# Mutating a nanobody against a winged helix-turn-helix domain

The starting design was a nanobody (VHH) that laid all three CDR loops against a winged helix-turn-helix domain-containing protein from Enterobacteriaceae. All structures and outcomes here came from a model's predictions, not from lab measurements.

Target sequence: MSTISTDLIARIYAASELPLSNDELYREVQRETGMSDAELHELKEFGSDKTRTSGVKHKVRWFQHTLRQAGVIERVPEKRGVWRYS

Starting nanobody: DVQLVESGGGLVQPGGSLRLSCAASGRDSNPLVMGWFRQAPGKAREFVVAILLNGKTYDAVSLEGRFTISRDNAKNTVYLQINSLRPEDTAVYYCASLSILALVNGDYEAYADYWGQGTLVTVSS

Folding the sequences together gives this model.
């Protein structure tokens, strides 16, 4: 099973000819790692308000944020949750 | 793992041009970030230029645009075109694969995972 990492997320965006929504990104991560739907959607508690979200999706968003802060990817204007290489 | 093999080095006159090649093979034959470094005699190895899988490039500011990186993903090969060659370009040129963290942190050599053997470029009057 491939590890979810900054390099994996960056590779997924680099291989895509089109901008990706977050849901498309999650499916690409699933394809690359071989994880099951159950693993992808397993809920965990996060933050001080104890919000329950997918642990995998939360981790993927963390690496996405890292790439965004460094200017490697950017939000597509007027499309929430859709990103592309800068 | 990836294996990198540089070729195309040689003796050239000042003002000339040279194209270096870096063939990638092994488990990851199309690394996400590929880069060129060089090491002149008696000096530290320095970053020259990098290219991402999608073709975006990152170059060292001091090189004045004389170095152009490209890649052909179908051939698993990265190229370095060196124009307007100067005696100070004399060095061993290395191909490397890099983590994306090289770009994130701006520290290219620290995030180089695999290296080629190097190819010598000599620029002589």
């Amino acid at each position: 099973m491939s590890t979810i990492s900054t390099d994996l997320i960056a590779r997924i965006y680099a291989a895509s000819e089109l901008p990706l929504s977050n849901d498309e990104l999650y499916r690409e991560v699933q394809r690359e790692t071989g994880m099951s739907d159950a693993e992808l959607h397993e809920l965990k508690e996060f933050g001080s308000d104890k919000t329950r979200t997918s642990g995998v999706k939360h981790k993927v968003r963390w690496f996405q944020h890292t790439l965004r802060q460094a200017g490697v990817i950017e939000r597509v204007p007027e499309k929430r949750g859709v990103w592309r290489y800068s | 793992d990836v294996q990198l093999v540089e070729s195309g080095g040689g003796l050239v006159q000042p003002g000339g041009s040279l194209r270096l090649s870096c063939a990638a093979s092994g488990r990851d034959s199309n690394p996400l970030v590929m880069g060129w470094f060089r090491q002149a005699p008696g000096k530290a190895r320095e970053f020259v230029v990098a290219i991402l899988l999608n073709g975006k490039t990152y170059d060292a500011v001091s090189l004045e645009g004389r170095f152009t990186i490209s890649r052909d993903n179908a051939k698993n090969t990265v190229y370095l075109q060196i124009n307007s060659l100067r005696p100070e370009d004399t060095a061993v040129y290395y191909c490397a694969s890099l983590s994306i963290l090289a770009l994130v942190n701006g520290d290219y050599e620290a995030y180089a995972d695999y290296w080629g053997q190097g190819t010598l470029v000599t620029v002589s009057s």

Numbering runs sequentially along each chain and follows no antibody scheme. In CDR1, Asp28 and Asn30 engaged the target's Arg11, while Leu32 rested on the same helix. In CDR2, Leu52, Asn54 and Lys56 met the target's Tyr85, Ala14 and Ser86, respectively. In CDR3, Ser99, Ile100 and Leu101 gathered around the target's Thr6 and Asp7, and Val104 reached its Ala70.

Each mutant was made from the best design so far, the incumbent, and compared with it. Mutations were always in the nanobody.

## 1. Glutamate in place of Leu32

Leu32, in CDR1, lay against the target's Asp7, Ala10 and Arg11. For the glutamate mutant, predicted affinity declined sharply, and the model found no convincing placement for the nanobody. Although Arg11 offered an opposite charge, the carboxylate was probably poorly suited to being buried beside Ala10 and the acidic Asp7.

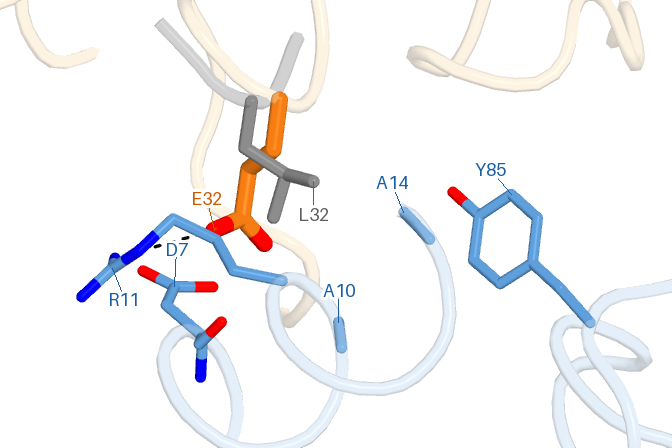
Glutamate in place of Leu32 near Asp7, Ala10 and Arg11, with the old side chain gray, the new one orange and target residues blue. Each close-up shows one of several predicted models, with close polar atoms joined by dashes; some don't hold up in repeat predictions, and the text doesn't count them.

## 2. Proline in place of Asp28

Asp28, in CDR1, formed a salt bridge with the target's Arg11. The proline mutant was predicted to bind about as tightly as the incumbent and was not kept. Its ring leaned against Arg11, so either that contact compensated or the salt bridge had been worth little, as is common for exposed ion pairs.

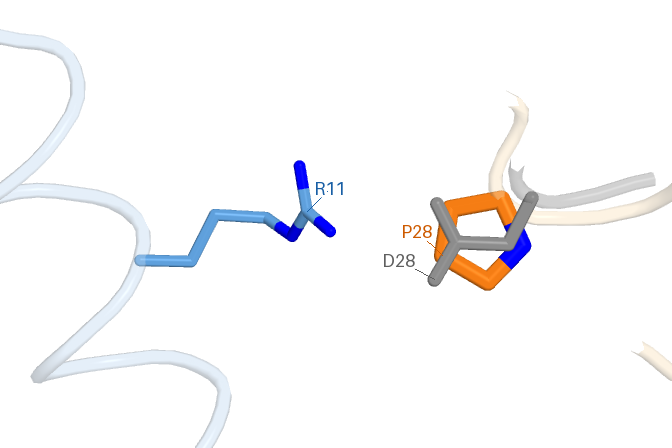
Proline in place of Asp28, with the target's Arg11.

## 3. Valine in place of Leu103

Leu103, in CDR3, had no consistent contact with the target. With valine there, the nanobody was expected to bind better, and this became the incumbent. Val103 only grazed the target's Val72, which hardly explained the gain. The shorter, branched side chain may have helped the loop settle.

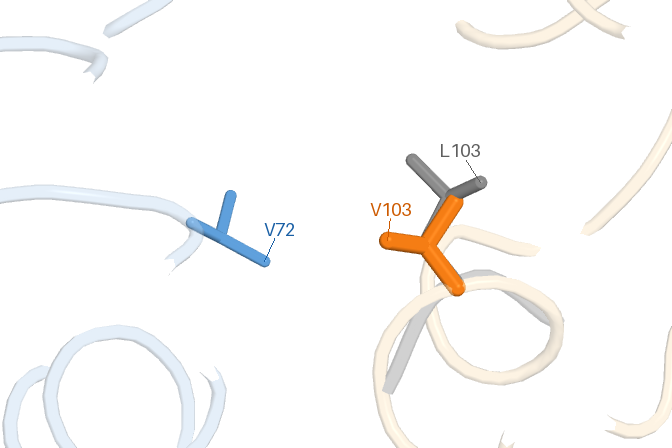
Valine in place of Leu103, with the target's Val72.

## 4. Glutamine in place of Leu52

Leu52, in CDR2, rested against the target's Tyr85. Glutamine appeared beneficial to predicted binding and was carried forward.

Gln52 hydrogen-bonded to Tyr85, and its neighbours rearranged. Asn54 left the target's Ala14 and took over from Lys56 in bonding to the backbone of the target's Ser86. Ile100 reached the target's Val72, Asn30 lost its backbone bond to Arg11, and the nanobody's Asp113 came near the like-charged Asp7. The amide probably gave the tyrosine a polar partner and helped position CDR2.

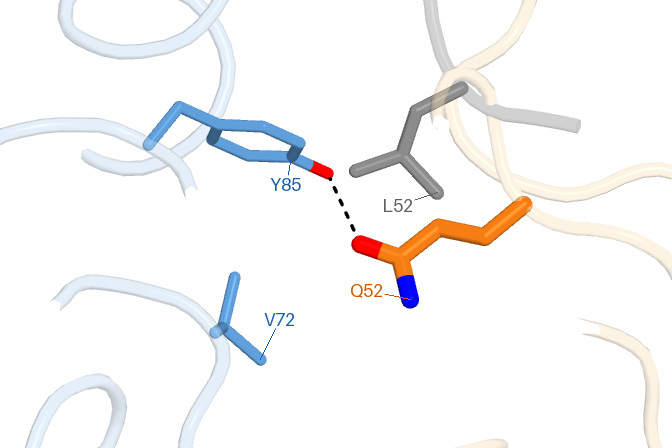
Glutamine in place of Leu52, with the target's Val72 and Tyr85.

## 5. Threonine in place of Asp28 and valine in place of Leu53

Asp28 still paired with the target's Arg11, while Leu53, in CDR2, just brushed the target's Ala14. The model estimated that the pair boosted binding, and both joined the incumbent.

Thr28 made no lasting contact, whereas Val53 settled against the target's Tyr85. That extra packing was a plausible source of the gain, but neither mutation was tested alone. The salt bridge again looked dispensable.

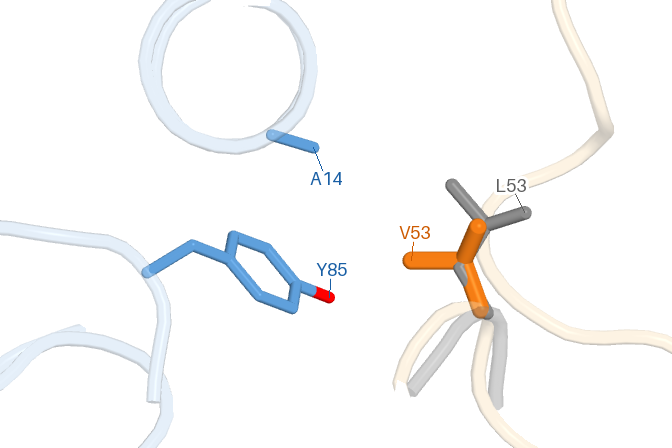
Valine in place of Leu53, with the target's Ala14 and Tyr85.

## 6. Aspartate in place of Asn54

Asn54, in CDR2, touched the target's Tyr85 and Ser86 and hydrogen-bonded to the latter's backbone. Predicted affinity fell steeply for this mutant. Asp54 kept only the Tyr85 contact. Aspartate has nearly the same shape as asparagine but cannot donate a side-chain hydrogen bond, which probably cost it the hold on Ser86.

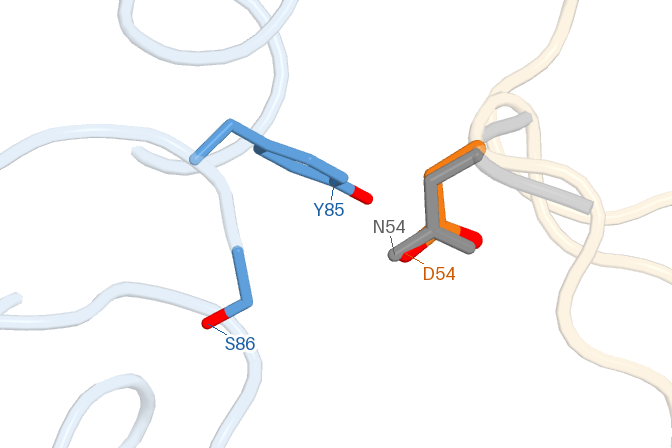
Aspartate in place of Asn54, with the target's Tyr85 and Ser86.

## 7. Leucine in place of Gln52

Gln52 both lay against the target's Tyr85 and hydrogen-bonded to it. The reversion was predicted to bind far less tightly than the incumbent.

Leu52 still touched Tyr85, but Val53 and Asn54 came off the ring, and Asn54 lost its Ser86 bond. Asn30 regained its bond to Arg11 and Val104 met the target's Thr66, without making up the loss. This suggested that Gln52 organised the surrounding loop.

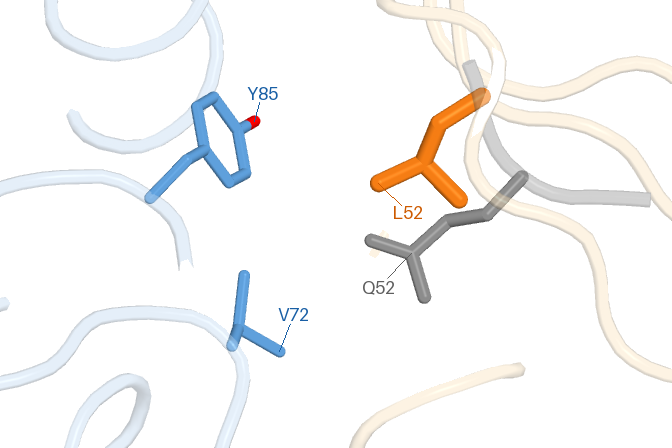
Leucine in place of Gln52, with the target's Val72 and Tyr85.

## 8. Phenylalanine in place of Gln52

This put an aromatic ring where the glutamine amide had bonded to the target's Tyr85. The nanobody was expected to bind much worse.

Phe52 contacted the target's Ala14 and Tyr85, and Val104 again met Thr66. However, Val53 left Tyr85 and Asn54 let go of Ser86. Added hydrophobic surface apparently could not replace the hydrogen bond and the loop arrangement that came with it.

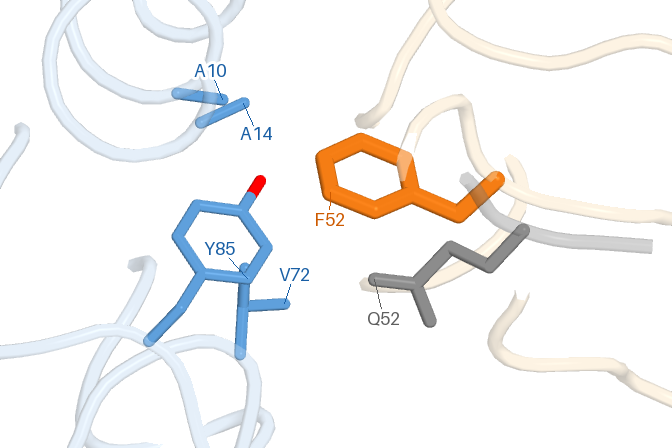
Phenylalanine in place of Gln52, with the target's Ala10, Ala14, Val72 and Tyr85.

## 9. Phenylalanine in place of Leu32

In the incumbent, Leu32 sat among the target's Ala10, Arg11 and Tyr85. Phenylalanine appeared strongly detrimental to predicted binding, and no reliable complex emerged. Being hydrophobic was evidently not enough, and the rigid ring was probably too large for the space between helix and tyrosine.

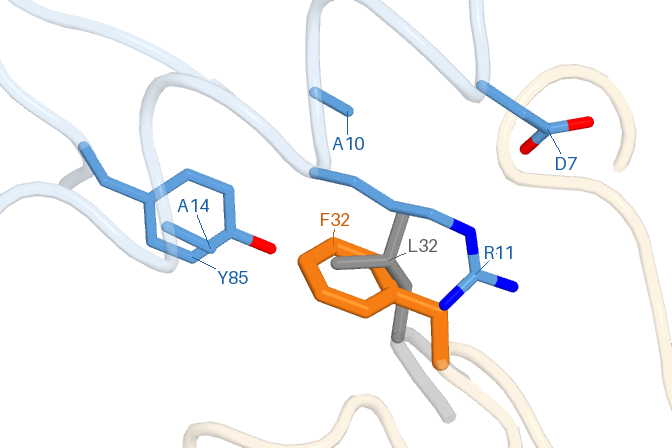
Phenylalanine in place of Leu32, with the target's Ala10, Arg11, Tyr85 and nearby residues.

## 10. Tryptophan in place of Gln52

The largest side chain replaced the glutamine partner of the target's Tyr85. The model estimated that this greatly diminished binding.

Trp52 lay against the target's Val72 instead. Leu32 picked up Asp7 and Val104 picked up Thr66, but Asn54 lost Ser86. An indole can donate a hydrogen bond, but its bulk and geometry seemingly prevented it from standing in for glutamine.

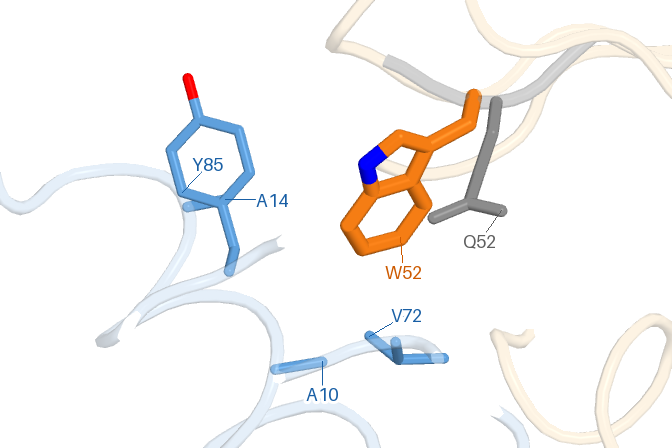
Tryptophan in place of Gln52, with the target's Ala10, Ala14, Val72 and Tyr85.

## 11. Threonine in place of Gln52 and serine in place of Ile100

Gln52 bonded to the target's Tyr85. Ile100, in CDR3, nestled among the target's Thr6, Asp7, Ala10, Leu67 and Val72, with its backbone bonded to Asp7. Predicted affinity dropped heavily for the double mutant, which had no dependable docking position. Threonine may have been too short to reach Tyr85, and serine too small and polar to fill the hydrophobic patch, but their effects could not be separated.

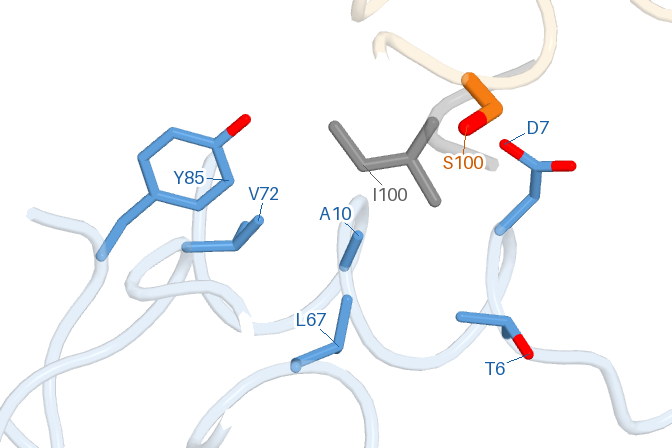
Serine in place of Ile100, laid onto the earlier design's pose, with the target's Thr6, Asp7, Ala10, Leu67, Val72 and Tyr85.

## 12. Isoleucine in place of Leu32 and proline in place of Ser99

Leu32 touched the target's Ala10, Arg11 and Tyr85, while Ser99, in CDR3, hydrogen-bonded to the target's Asp7. This mutant was predicted to bind much less tightly than the incumbent.

Ile32 retained Ala10 and Arg11 but missed Tyr85, and Pro99 only skimmed Asp7. Ile100 lost Thr6 and Ala10, Asn54 lost its packing against Ser86, and Leu101 gained Thr66. This mutant alone could not show which mutation was responsible.

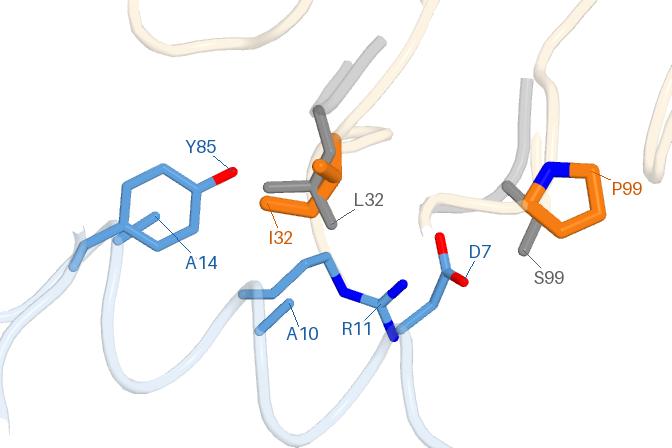
Isoleucine in place of Leu32 and proline in place of Ser99, with the target's Asp7, Ala10, Arg11, Ala14 and Tyr85.

## 13. Proline in place of Ser99

Here only Ser99, the hydrogen-bond partner of the target's Asp7, was changed. The nanobody was again expected to bind far worse.

Pro99 scarcely reached Asp7, and the same shifts at Ile100, Leu101 and Asn54 recurred. Proline was therefore sufficient for a large loss, leaving isoleucine's effect at position 32 unresolved. Proline lacks a hydroxyl and constrains the backbone, which probably also unseated the neighbouring Ile100.

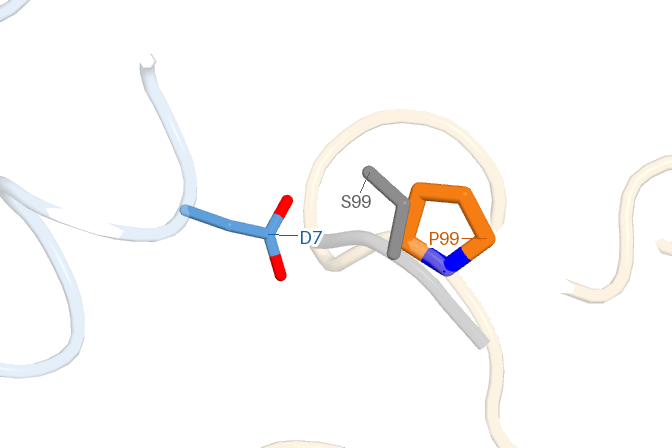
Proline in place of Ser99, with the target's Asp7.

## 14. Tyrosine in place of Leu32

A phenolic ring replaced the leucine lying against the target's Ala10, Arg11 and Tyr85. It appeared severely detrimental to predicted binding, and the model could not place the nanobody with confidence. The agreement with phenylalanine pointed to a size or shape limit that an added hydroxyl did not relieve.

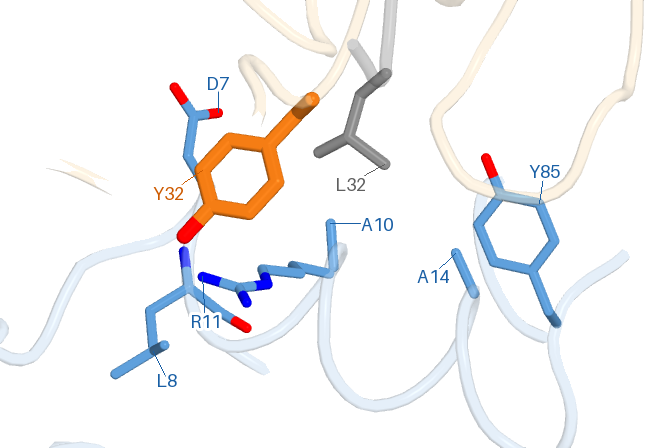
Tyrosine in place of Leu32, with the target's Ala10, Arg11, Tyr85 and nearby residues.

## 15. Leucine in place of Ile100

Ile100 covered the target's Thr6, Asp7, Ala10, Leu67 and Val72. The model estimated that switching to its isomer diminished binding by a wide margin.

Leu100 preserved the backbone bond to Asp7, but its side chain lay only against Val72. Since the two residues have essentially the same size and hydrophobicity, the likely cause was shape: isoleucine branches closer to the backbone, which seemed to suit this patch.

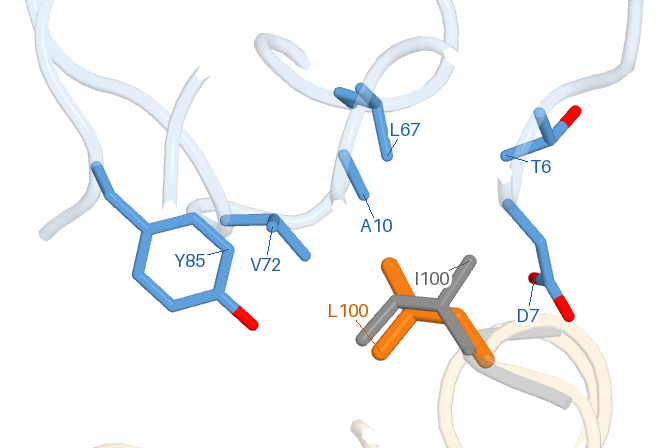
Leucine in place of Ile100, with the target's Thr6, Asp7, Ala10, Leu67, Val72 and Tyr85.

## 16. Threonine in place of Leu101

Leu101, in CDR3, leaned on the target's Thr6. Predicted affinity declined for the threonine mutant, though not drastically. Thr101 made only glancing contact with Thr6, so the shorter, more polar side chain probably gave up useful nonpolar cover.

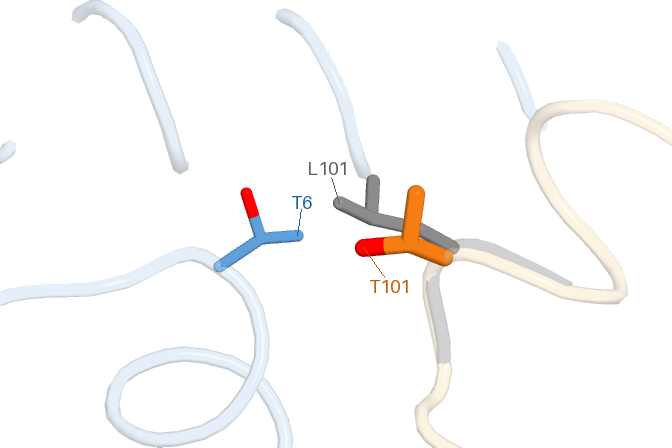
Threonine in place of Leu101, with the target's Thr6.

## 17. Aspartate in place of Gln52

A shorter, charged residue replaced the glutamine bonded to the target's Tyr85. This mutant was predicted to bind less tightly than the incumbent, though the loss was smaller than with leucine or the aromatics.

Asp52 hardly reached Tyr85, and Asn54 stopped packing against Ser86 but retained its hydrogen bond. The nanobody's Ser29 and Asn30 gained bonds to the target's Arg11. A small polar residue apparently disturbed CDR2 less, while lacking glutamine's reach.

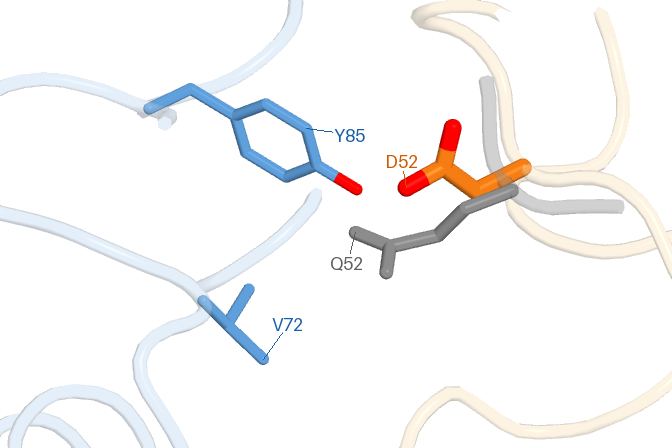
Aspartate in place of Gln52, with the target's Val72 and Tyr85.

## 18. Threonine in place of Leu32

Leu32 spanned the target's Ala10, Arg11 and Tyr85. With threonine, the nanobody was expected to bind worse, although less badly than with glutamate or the aromatics. Thr32 touched only Arg11. It probably fitted without clashing but left the space by Ala10 and Tyr85 unfilled.

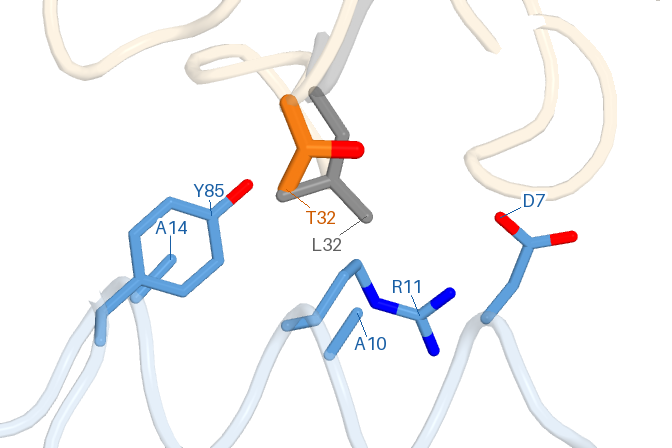
Threonine in place of Leu32, with the target's Ala10, Arg11, Tyr85 and nearby residues.

## 19. Threonine in place of Ser99 and glycine in place of Leu101

Ser99 hydrogen-bonded to the target's Asp7, and Leu101 covered the target's Thr6. Together the mutations appeared highly detrimental to predicted binding.

Thr99 touched Asp7 without bonding to it, despite its hydroxyl, and Gly101 had no stable contact. The nanobody's Asp113 no longer sat near Asp7, but any relief from repulsion was outweighed. Both lost interactions could have mattered, as could glycine's flexibility.

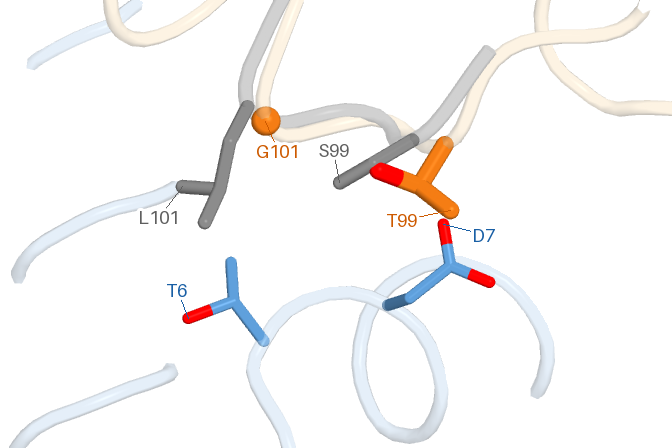
Threonine in place of Ser99 and glycine in place of Leu101, with the target's Thr6 and Asp7.

## The final design and what the target wants

The best design was mutant 5, carrying threonine in place of Asp28, glutamine in place of Leu52, and valine in place of both Leu53 and Leu103. It was predicted to bind far better than the start, with a confidently modelled interface.

Final nanobody: DVQLVESGGGLVQPGGSLRLSCAASGRTSNPLVMGWFRQAPGKAREFVVAIQVNGKTYDAVSLEGRFTISRDNAKNTVYLQINSLRPEDTAVYYCASLSILAVVNGDYEAYADYWGQGTLVTVSS

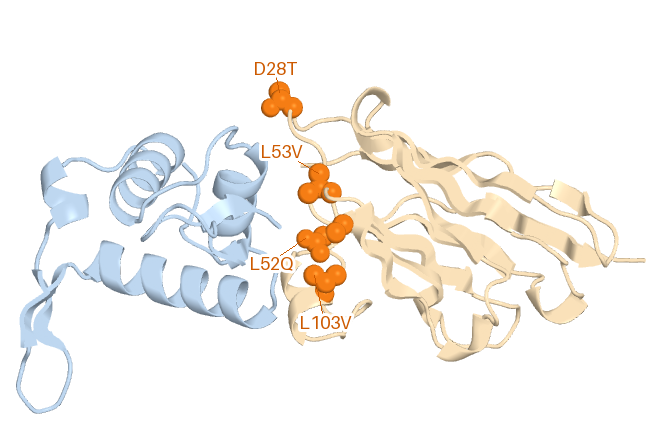
The final complex, with the target pale blue, the nanobody pale orange and side chains that differ from the start as orange spheres.

The predictions favored a close fit along the target's first helix. The nanobody's Ile100 filled the patch formed by Thr6, Asp7, Ala10, Leu67 and Val72, where even leucine was a poor substitute. Beside it, they favored serine at 99 to hydrogen-bond with Asp7 and leucine at 101 to cover Thr6. Position 32 called for a medium aliphatic side chain, with leucine the best tested.

Around the target's Tyr85 and Ser86, the predictions favored neutral amides of the appropriate length: glutamine at 52 and asparagine at 54. Valine at 53 added packing, though its contribution was never isolated. Valine at 103 helped for unclear reasons, and the salt bridge from position 28 was optional.

The predictions argued against aromatics or glutamate at 32, hydrophobic replacements or aspartate at 52, aspartate at 54, proline at 99 and smaller residues at 101. Like charges remained close in the final model, with the nanobody's Arg27 near the target's Arg11 and its Asp113 near the target's Asp7, but neither nanobody position was tested.